# Designing a minibinder against an IrrE N-terminal-like domain

The target was an IrrE N-terminal-like domain-containing protein from the Bacteroidota/Chlorobiota group. Its site combined a hydrophobic patch (P133, L134, W137), an aromatic stretch (Y113, W119, Y120), a segment running from K84 to I87, and a polar region around H55 and E56.

Target sequence: MSPDLVKILSFLDEVGIEYELTPLSGESFLPGISIGNGRLLIDVAQLKHPGDVLHEAGHIAVELPEDRPKLSGNVEEHKPNAAKLEIGVILWTWAAIVYLDLDPAIVFHEEGYRGASTWYIEQFSQGNYIGLPLLKWMGLTGGPQSLEPFPHMTQWLRPAPEESLS

The starting design was a helical minibinder of 86 residues: MSEEERSEKEFARYFRDDPKALVQFIKQVEKMASKMADEEVRKEFERLGKKLIKLAKNAKSEEDREEVLKFADKVLDILFSAIGRR

Folding the sequences together gives this model.
């Protein structure tokens, strides 16, 4: 098991994202990783890119708490907003890379992001945090109470929205 | 509270009082989506972005601003659908 994967799994334990190390058979969207019942399913032997674990964890993290247990299988079947949330997931992943002191190329690798990996690394390394308003809107970072600016995160898991009260 | 104010999916309303920031955000998302799109789709993104900028610049009333927000949300839906991890 690579040192990068050990760091990522330790982070999942720290922030409360559930995972299971298990053989995967059949078709999966990504080598060695899937989502079932709101948990990451990780086949370490088939996992090609450890950073894919972190990105998929981001999808669980930005999901509303009431909807997390429903996450499974193909991310494309996830609900309205999956496409809207992808920008937020990408930036969430950057915050995690910084927090863990990972090489960004572990996540933004050459076989991912439709060839845009280097561009994402350049933008975020220059402080161009595309997606920051989404993370603030989700309640994950920012605001006057934040002790430090992004990539500092006030929390890693999206909270339930405030409901209207009479 | 209106149904629109309770919709957690209506992200454009985050910029209700800052239309310049909304336009800037959409330009950034357009740049990102264009890295993942073929040339024909990139031209459509550019067209939508120019239309949004024009609507935002010409907005004079609160009703105009609501139309800008609604259009921006539709543009964001299109741009977000082009952004994906693969």
């Amino acid at each position: 098991m690579s040192p990068d994967l050990v760091k990522i799994l330790s982070f999942l334990d720290e922030v409360g994202i559930e995972y299971e190390l298990t053989p995967l058979s059949g078709e999966s969207f990504l080598p060695g990783i899937s989502i079932g019942n709101g948990r990451l399913l990780i086949d370490v032997a088939q996992l090609k890119h450890p950073g894919d674990v972190l990105h998929e964890a981001g999808h669980i993290a930005v999901e509303l708490p009431e909807d997390r247990p429903k996450l499974s299988g193909n991310v494309e079947e996830h609900k309205p907003n999956a496409a809207k949330l992808e920008i937020g997931v990408i930036l969430w992943t950057w915050a995690a890379i910084v927090y863990l002191d990972l090489d960004p190329a572990i996540v933004f690798h050459e076989e991912g992001y439709r060839g845009a990996s280097t561009w994402y690394i350049e933008q975020f390394s220059q402080g161009n945090y595309i997606g920051l308003p989404l993370l603030k809107w989700m309640g994950l970072t920012g605001g006057p109470q934040s002790l430090e600016p992004f990539p500092h995160m006030t929390q890693w898991l999206r909270p339930a929205p405030e409901e209207s009260l009479s | 509270m209106s149904e629109e104010e309770r919709s957690e999916k209506e992200f454009a309303r985050y910029f209700r009082d800052d239309p310049k920031a909304l336009v800037q955000f959409i330009k950034q998302v357009e740049k990102m989506a264009s890295k993942m799109a073929d040339e024909e789709v990139r031209k459509e993104f550019e067209r939508l972005g120019k239309k949004l900028i024009k609507l935002a610049k010409n907005a004079k009333s609160e009703e105009d601003r609501e139309e800008v927000l609604k259009f921006a949300d539709k543009v964001l839906d299109i741009l977000f659908s082009a952004i994906g991890r693969r």

All structures and binding changes here were predicted by a computational model, and none was observed experimentally. Each variant carried one mutation in the binder and was compared with the working design, the best up to that point.

## Around the perimeter of the site

The first variant, E8Y, replaced a helix 1 glutamate that lay against the target's L64 and W137. With E8Y introduced, the predicted affinity for the target fell sharply. The model could not place the variant reliably, so its contacts offered no explanation, although a rigid ring may have been hard to accommodate there.

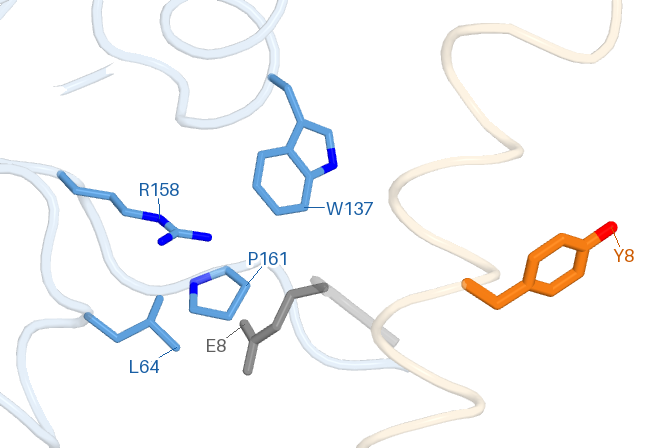
E8Y laid onto the earlier design's pose near the target's L64, W137, R158 and P161, with the old side chain gray, the new one orange and target residues blue. Each close-up shows one of several predicted models, with close polar atoms joined by dashes; the text follows the consensus of the predictions, so the two can differ.

In helix 3, Q28F changed a glutamine that rested on the target's I130. For this binder, the mutation was predicted to hinder binding severely. No dependable pose emerged. A hydrophobic neighbor evidently did not guarantee that a bulky hydrophobic side chain would fit.

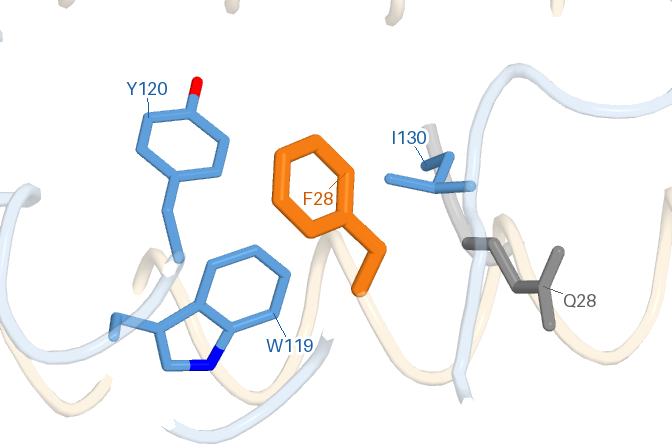
Q28F beside the target's W119, Y120 and I130.

G84K added a side chain in the binder's C-terminal loop, where glycine had only grazed the target's E86 and R114. When it was introduced, modelled binding improved, and this variant became the working design. The new lysine packed against the target's R114, probably through its long hydrocarbon stem, since both tips are positive. Nearby, the binder's M32 reached I90, its M36 left R114, and its R85 backbone exchanged a hydrogen bond to E86 for one to E76.

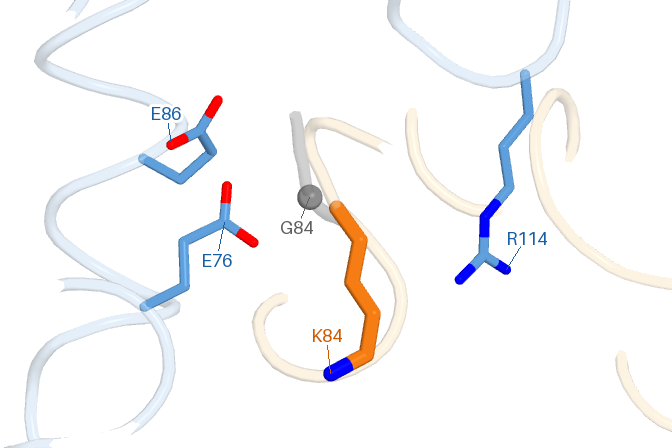
G84K with the target's E76, E86 and R114.

## The phenylalanines of helices 5 and 2

F80H altered a helix 5 residue that touched the target's A83, K84, I87 and L134. With histidine there, computed affinity dropped steeply, and the complex had no trustworthy pose. Histidine is smaller and more polar than phenylalanine and usually uncharged, but which property mattered could not be determined.

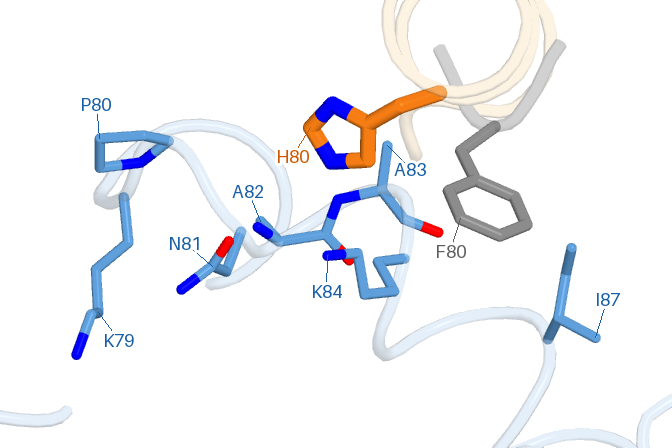
F80H laid onto the earlier design's pose, alongside the target's K79 to K84 and I87.

F11Y added a hydroxyl to a helix 2 ring that sat on the target's P133, L134 and W137. This small addition was predicted to hinder binding greatly. The binder's position became uncertain. Plausibly, the patch fitted phenylalanine closely and offered the hydroxyl neither room nor a hydrogen-bonding partner.

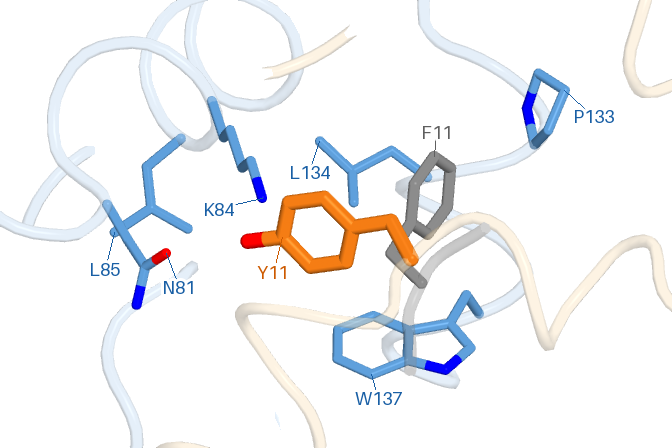
F11Y among the target's K84, L85, P133, L134 and W137.

## The C-terminal loop and the end of helix 3

K84S shortened the binder's lysine that packed on the target's R114. When it entered the working design, predicted binding declined. Serine scarcely reached R114, and although the binder's M36 regained that contact, its R85 lost a main-chain hydrogen bond to the target's Y113. Both glycine and serine had now fared worse than lysine, suggesting that reach mattered here.

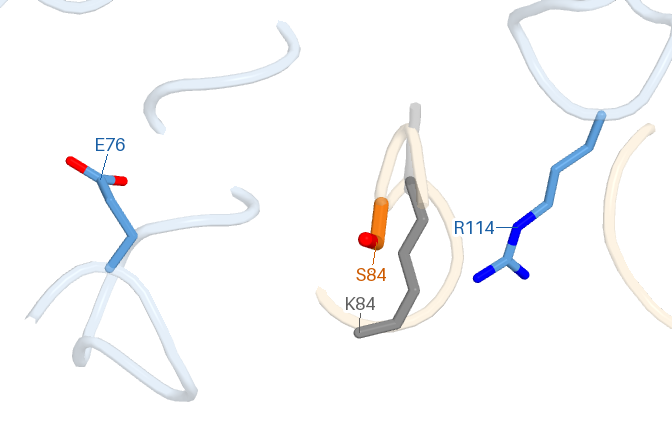
K84S near the target's E76 and R114.

M36R replaced a methionine that lay against the target's Y113 and Y120. With arginine introduced, modelled affinity fell. The new side chain packed on R114 and G115 and hydrogen-bonded to the R114 backbone, but it left both tyrosines, and the binder's M32 lost I90. The hydrogen bond apparently did not repay the lost hydrophobic packing.

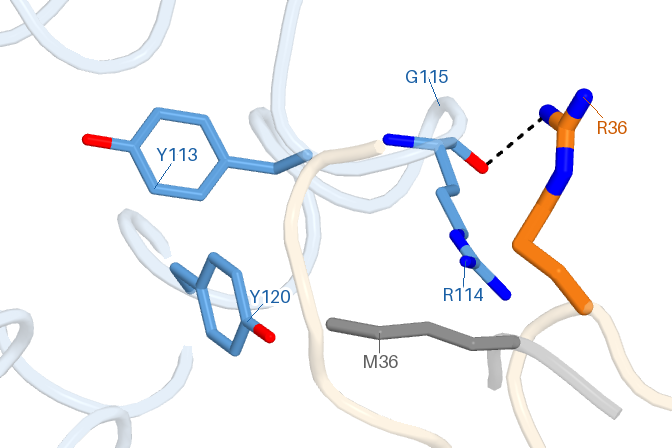
M36R with the target's Y113, R114, G115 and Y120.

Next door, K35N changed a lysine resting on the target's W119. The model predicted that this mutation hindered binding. Asparagine still touched W119, so the contacts alone did not explain the loss. Lysine may have covered the indole better, with its longer chain and a positive charge that aromatic faces attract.

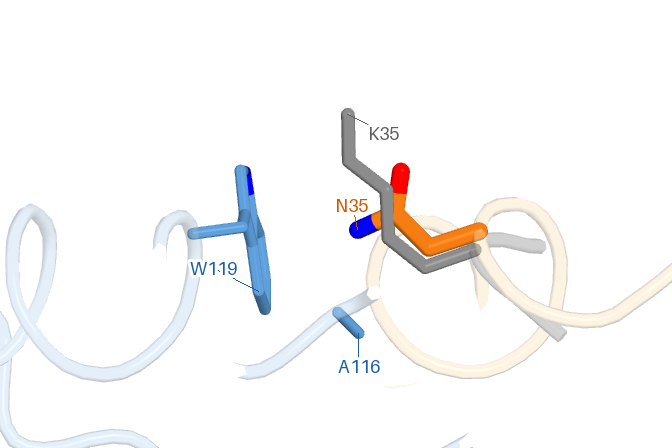
K35N beside the target's A116 and W119.

I83E put an acid in place of a loop isoleucine that packed on the target's E86 and I87. When it was introduced, computed binding declined drastically. No reliable pose was found. A likely cost was placing a negative charge next to E86 while removing a nonpolar partner for I87.

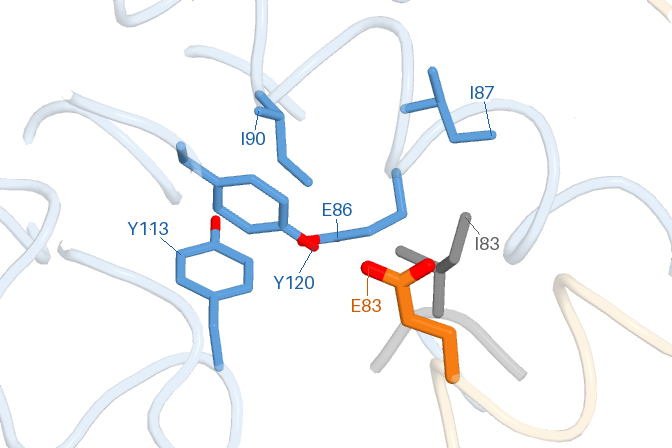
I83E laid onto the earlier design's pose, near the target's E86, I87, I90, Y113 and Y120.

## The patch around the target's P133

Y14W enlarged a helix 2 residue that touched the target's P133 and W137. With tryptophan there, predicted affinity went down. The larger ring kept those contacts and added L134, but the binder shifted. Its F11 moved off L134 and W137 toward the target's K84, and its F15 left P133. The target's R158 gained a salt bridge with the binder's E10 but also came near the like-charged R13. One residue seemed to have gained packing at its neighbors' expense.

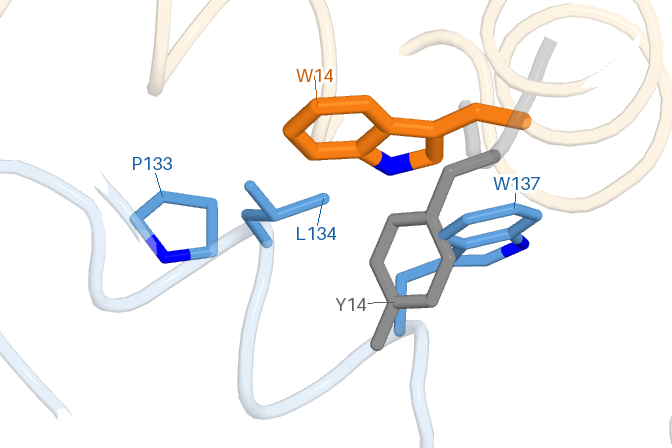
Y14W, with the old binder laid onto the new pose, at the target's P133, L134 and W137.

F15M exchanged a ring that lay on the target's P133 for a flexible chain. For this binder, the exchange was expected to hinder binding strongly. The model gave no credible placement. Proline stacks well on aromatic faces, which methionine lacks, and the ring may also have supported the binder's own fold.

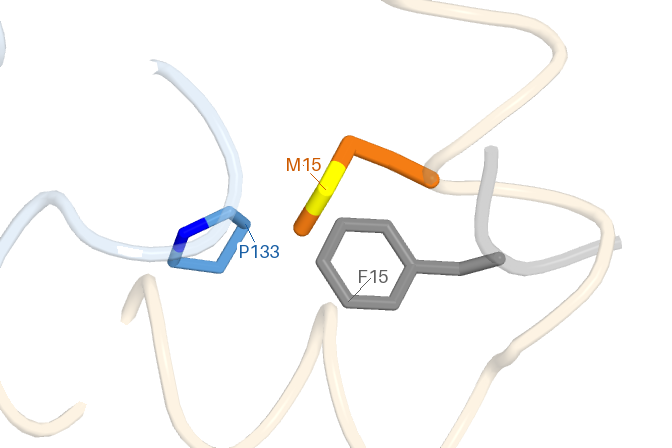
F15M next to the target's P133.

F11M returned to the phenylalanine spanning the target's P133, L134 and W137. When methionine was introduced, modelled binding declined steeply. It kept L134 and W137 but missed P133, as did the binder's Y14, while M32 lost I90 and M36 lost Y113. New salt bridges, from the binder's E4 to K79 and its R85 to E76, did not compensate. Together with F11Y, this suggested a need for the shape of a plain phenyl ring.

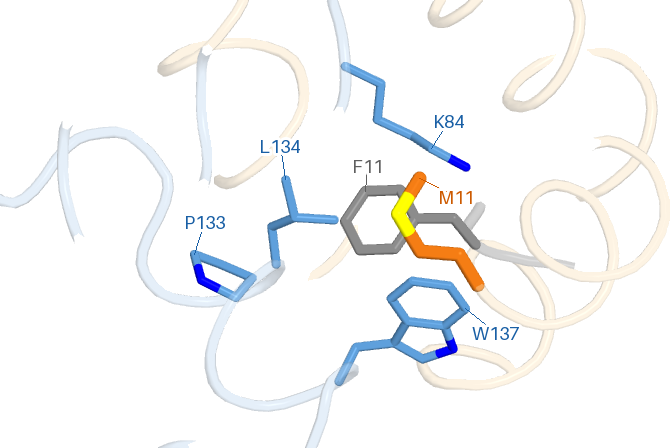
F11M with the target's K84, P133, L134 and W137.

F25L trimmed a helix 3 residue that packed on the target's P133 and L134. With leucine in place, computed affinity fell. Both contacts survived, yet the pose moved: the binder's F11 lost L134, Y14 lost P133 and M32 lost I90. New packing appeared at the target's P80, K84 and P161. The larger ring had probably helped hold the other side chains in register.

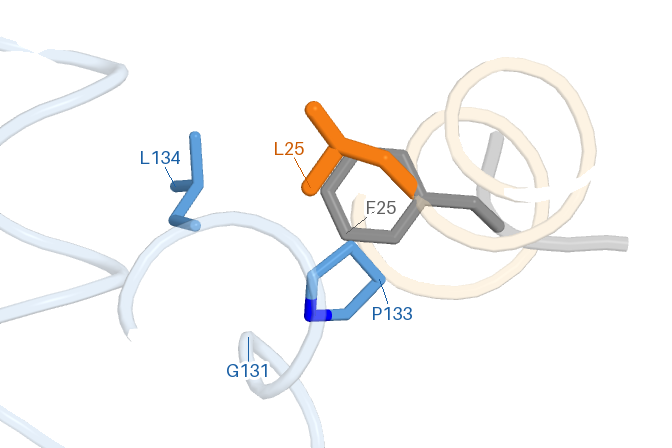
F25L near the target's G131, P133 and L134.

## Either side of the target's I87

F80D placed an aspartate where phenylalanine touched the target's A83, K84, I87 and L134. This mutation was predicted to help binding greatly, and it joined G84K in the working design. Aspartate packed on the target's K84, E86 and I87 and hydrogen-bonded to the backbone of L85, E86 and I87. The binder's F11 also gained the target's K84, F25 gained G131 and M36 regained R114, while I83 lost I87.

The target's L85 begins a helix, and a helix's first turn has unpaired backbone NH groups and a partial positive charge. The short carboxylate probably capped this turn, a role that neither phenylalanine nor histidine could fill as well.

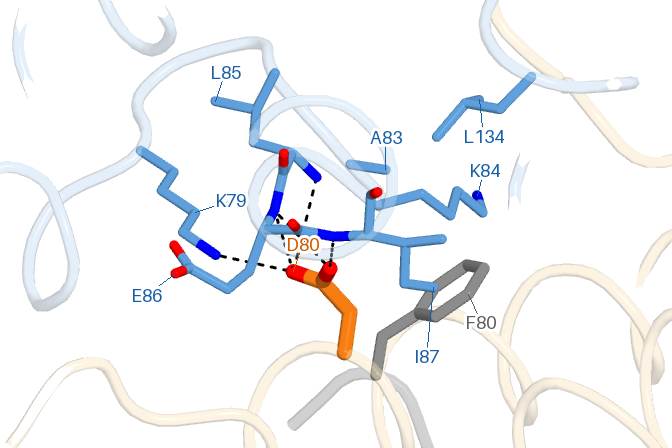
F80D with the target's K79, A83 to I87, and L134.

M36I substituted a branched residue for the methionine now touching the target's Y113, R114 and Y120. When it was introduced, predicted binding declined. Isoleucine retained only R114. The binder's I83 recovered I87, but its F11 and D80 stopped packing on the target's K84, and its own K84 left R114. Like arginine, isoleucine missed the tyrosines, which suggested that this position needed both length and a nonpolar tip.

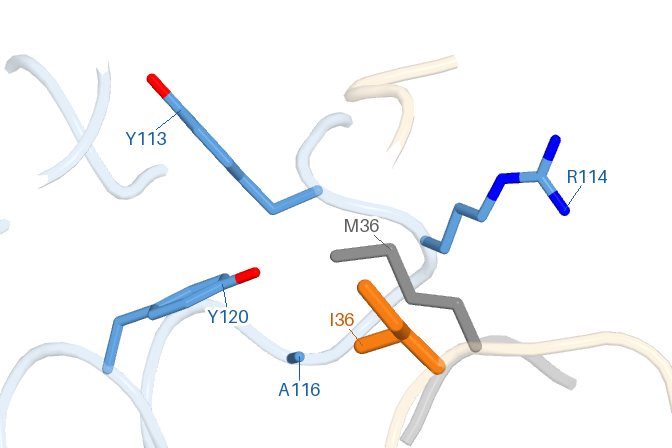
M36I among the target's Y113, R114, A116 and Y120.

## What the target wants from a binder

The best design overall carried G84K and F80D, and its predicted binding was far better than that of the start, with a confidently modelled interface.

Final sequence: MSEEERSEKEFARYFRDDPKALVQFIKQVEKMASKMADEEVRKEFERLGKKLIKLAKNAKSEEDREEVLKFADKVLDILDSAIKRR

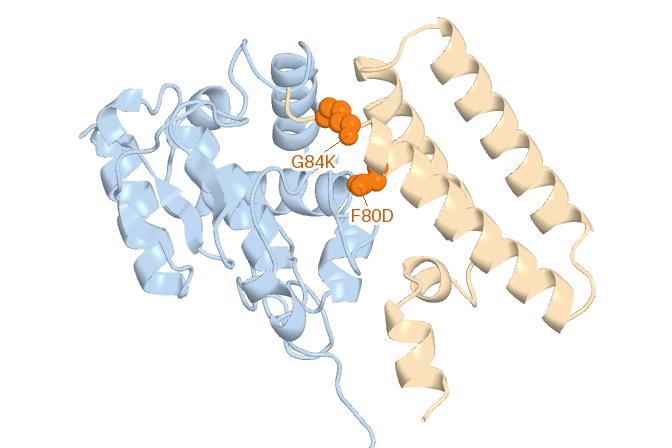
The final complex, with the target pale blue, the binder pale orange and the side chains that differ from the start as orange spheres.

The predictions favored a short acid at binder position 80, facing the target's L85 to I87 backbone, and a long side chain such as lysine at 84, against R114. On the P133 patch they favored phenylalanine at binder positions 11, 15 and 25 and tyrosine at 14. Toward the target's aromatic stretch they preferred lysine at 35 and methionine at 36, with nonpolar isoleucine at 83.

Other modelled contacts were never tested by mutation. The binder's M32 packed among I90, W119, Y120 and I130, its D73 and D77 paired with the target's K84, and its R85 formed salt bridges with D52 and E56.

The predictions argued against the aromatic replacements at binder positions 8 and 28, histidine at 80, an acid at 83, shorter side chains at 35, 36 and 84, arginine at 36, and enlarging or removing the rings on the P133 patch. They favored a well-placed polar group at the exposed helix end, with the existing packing preserved around it.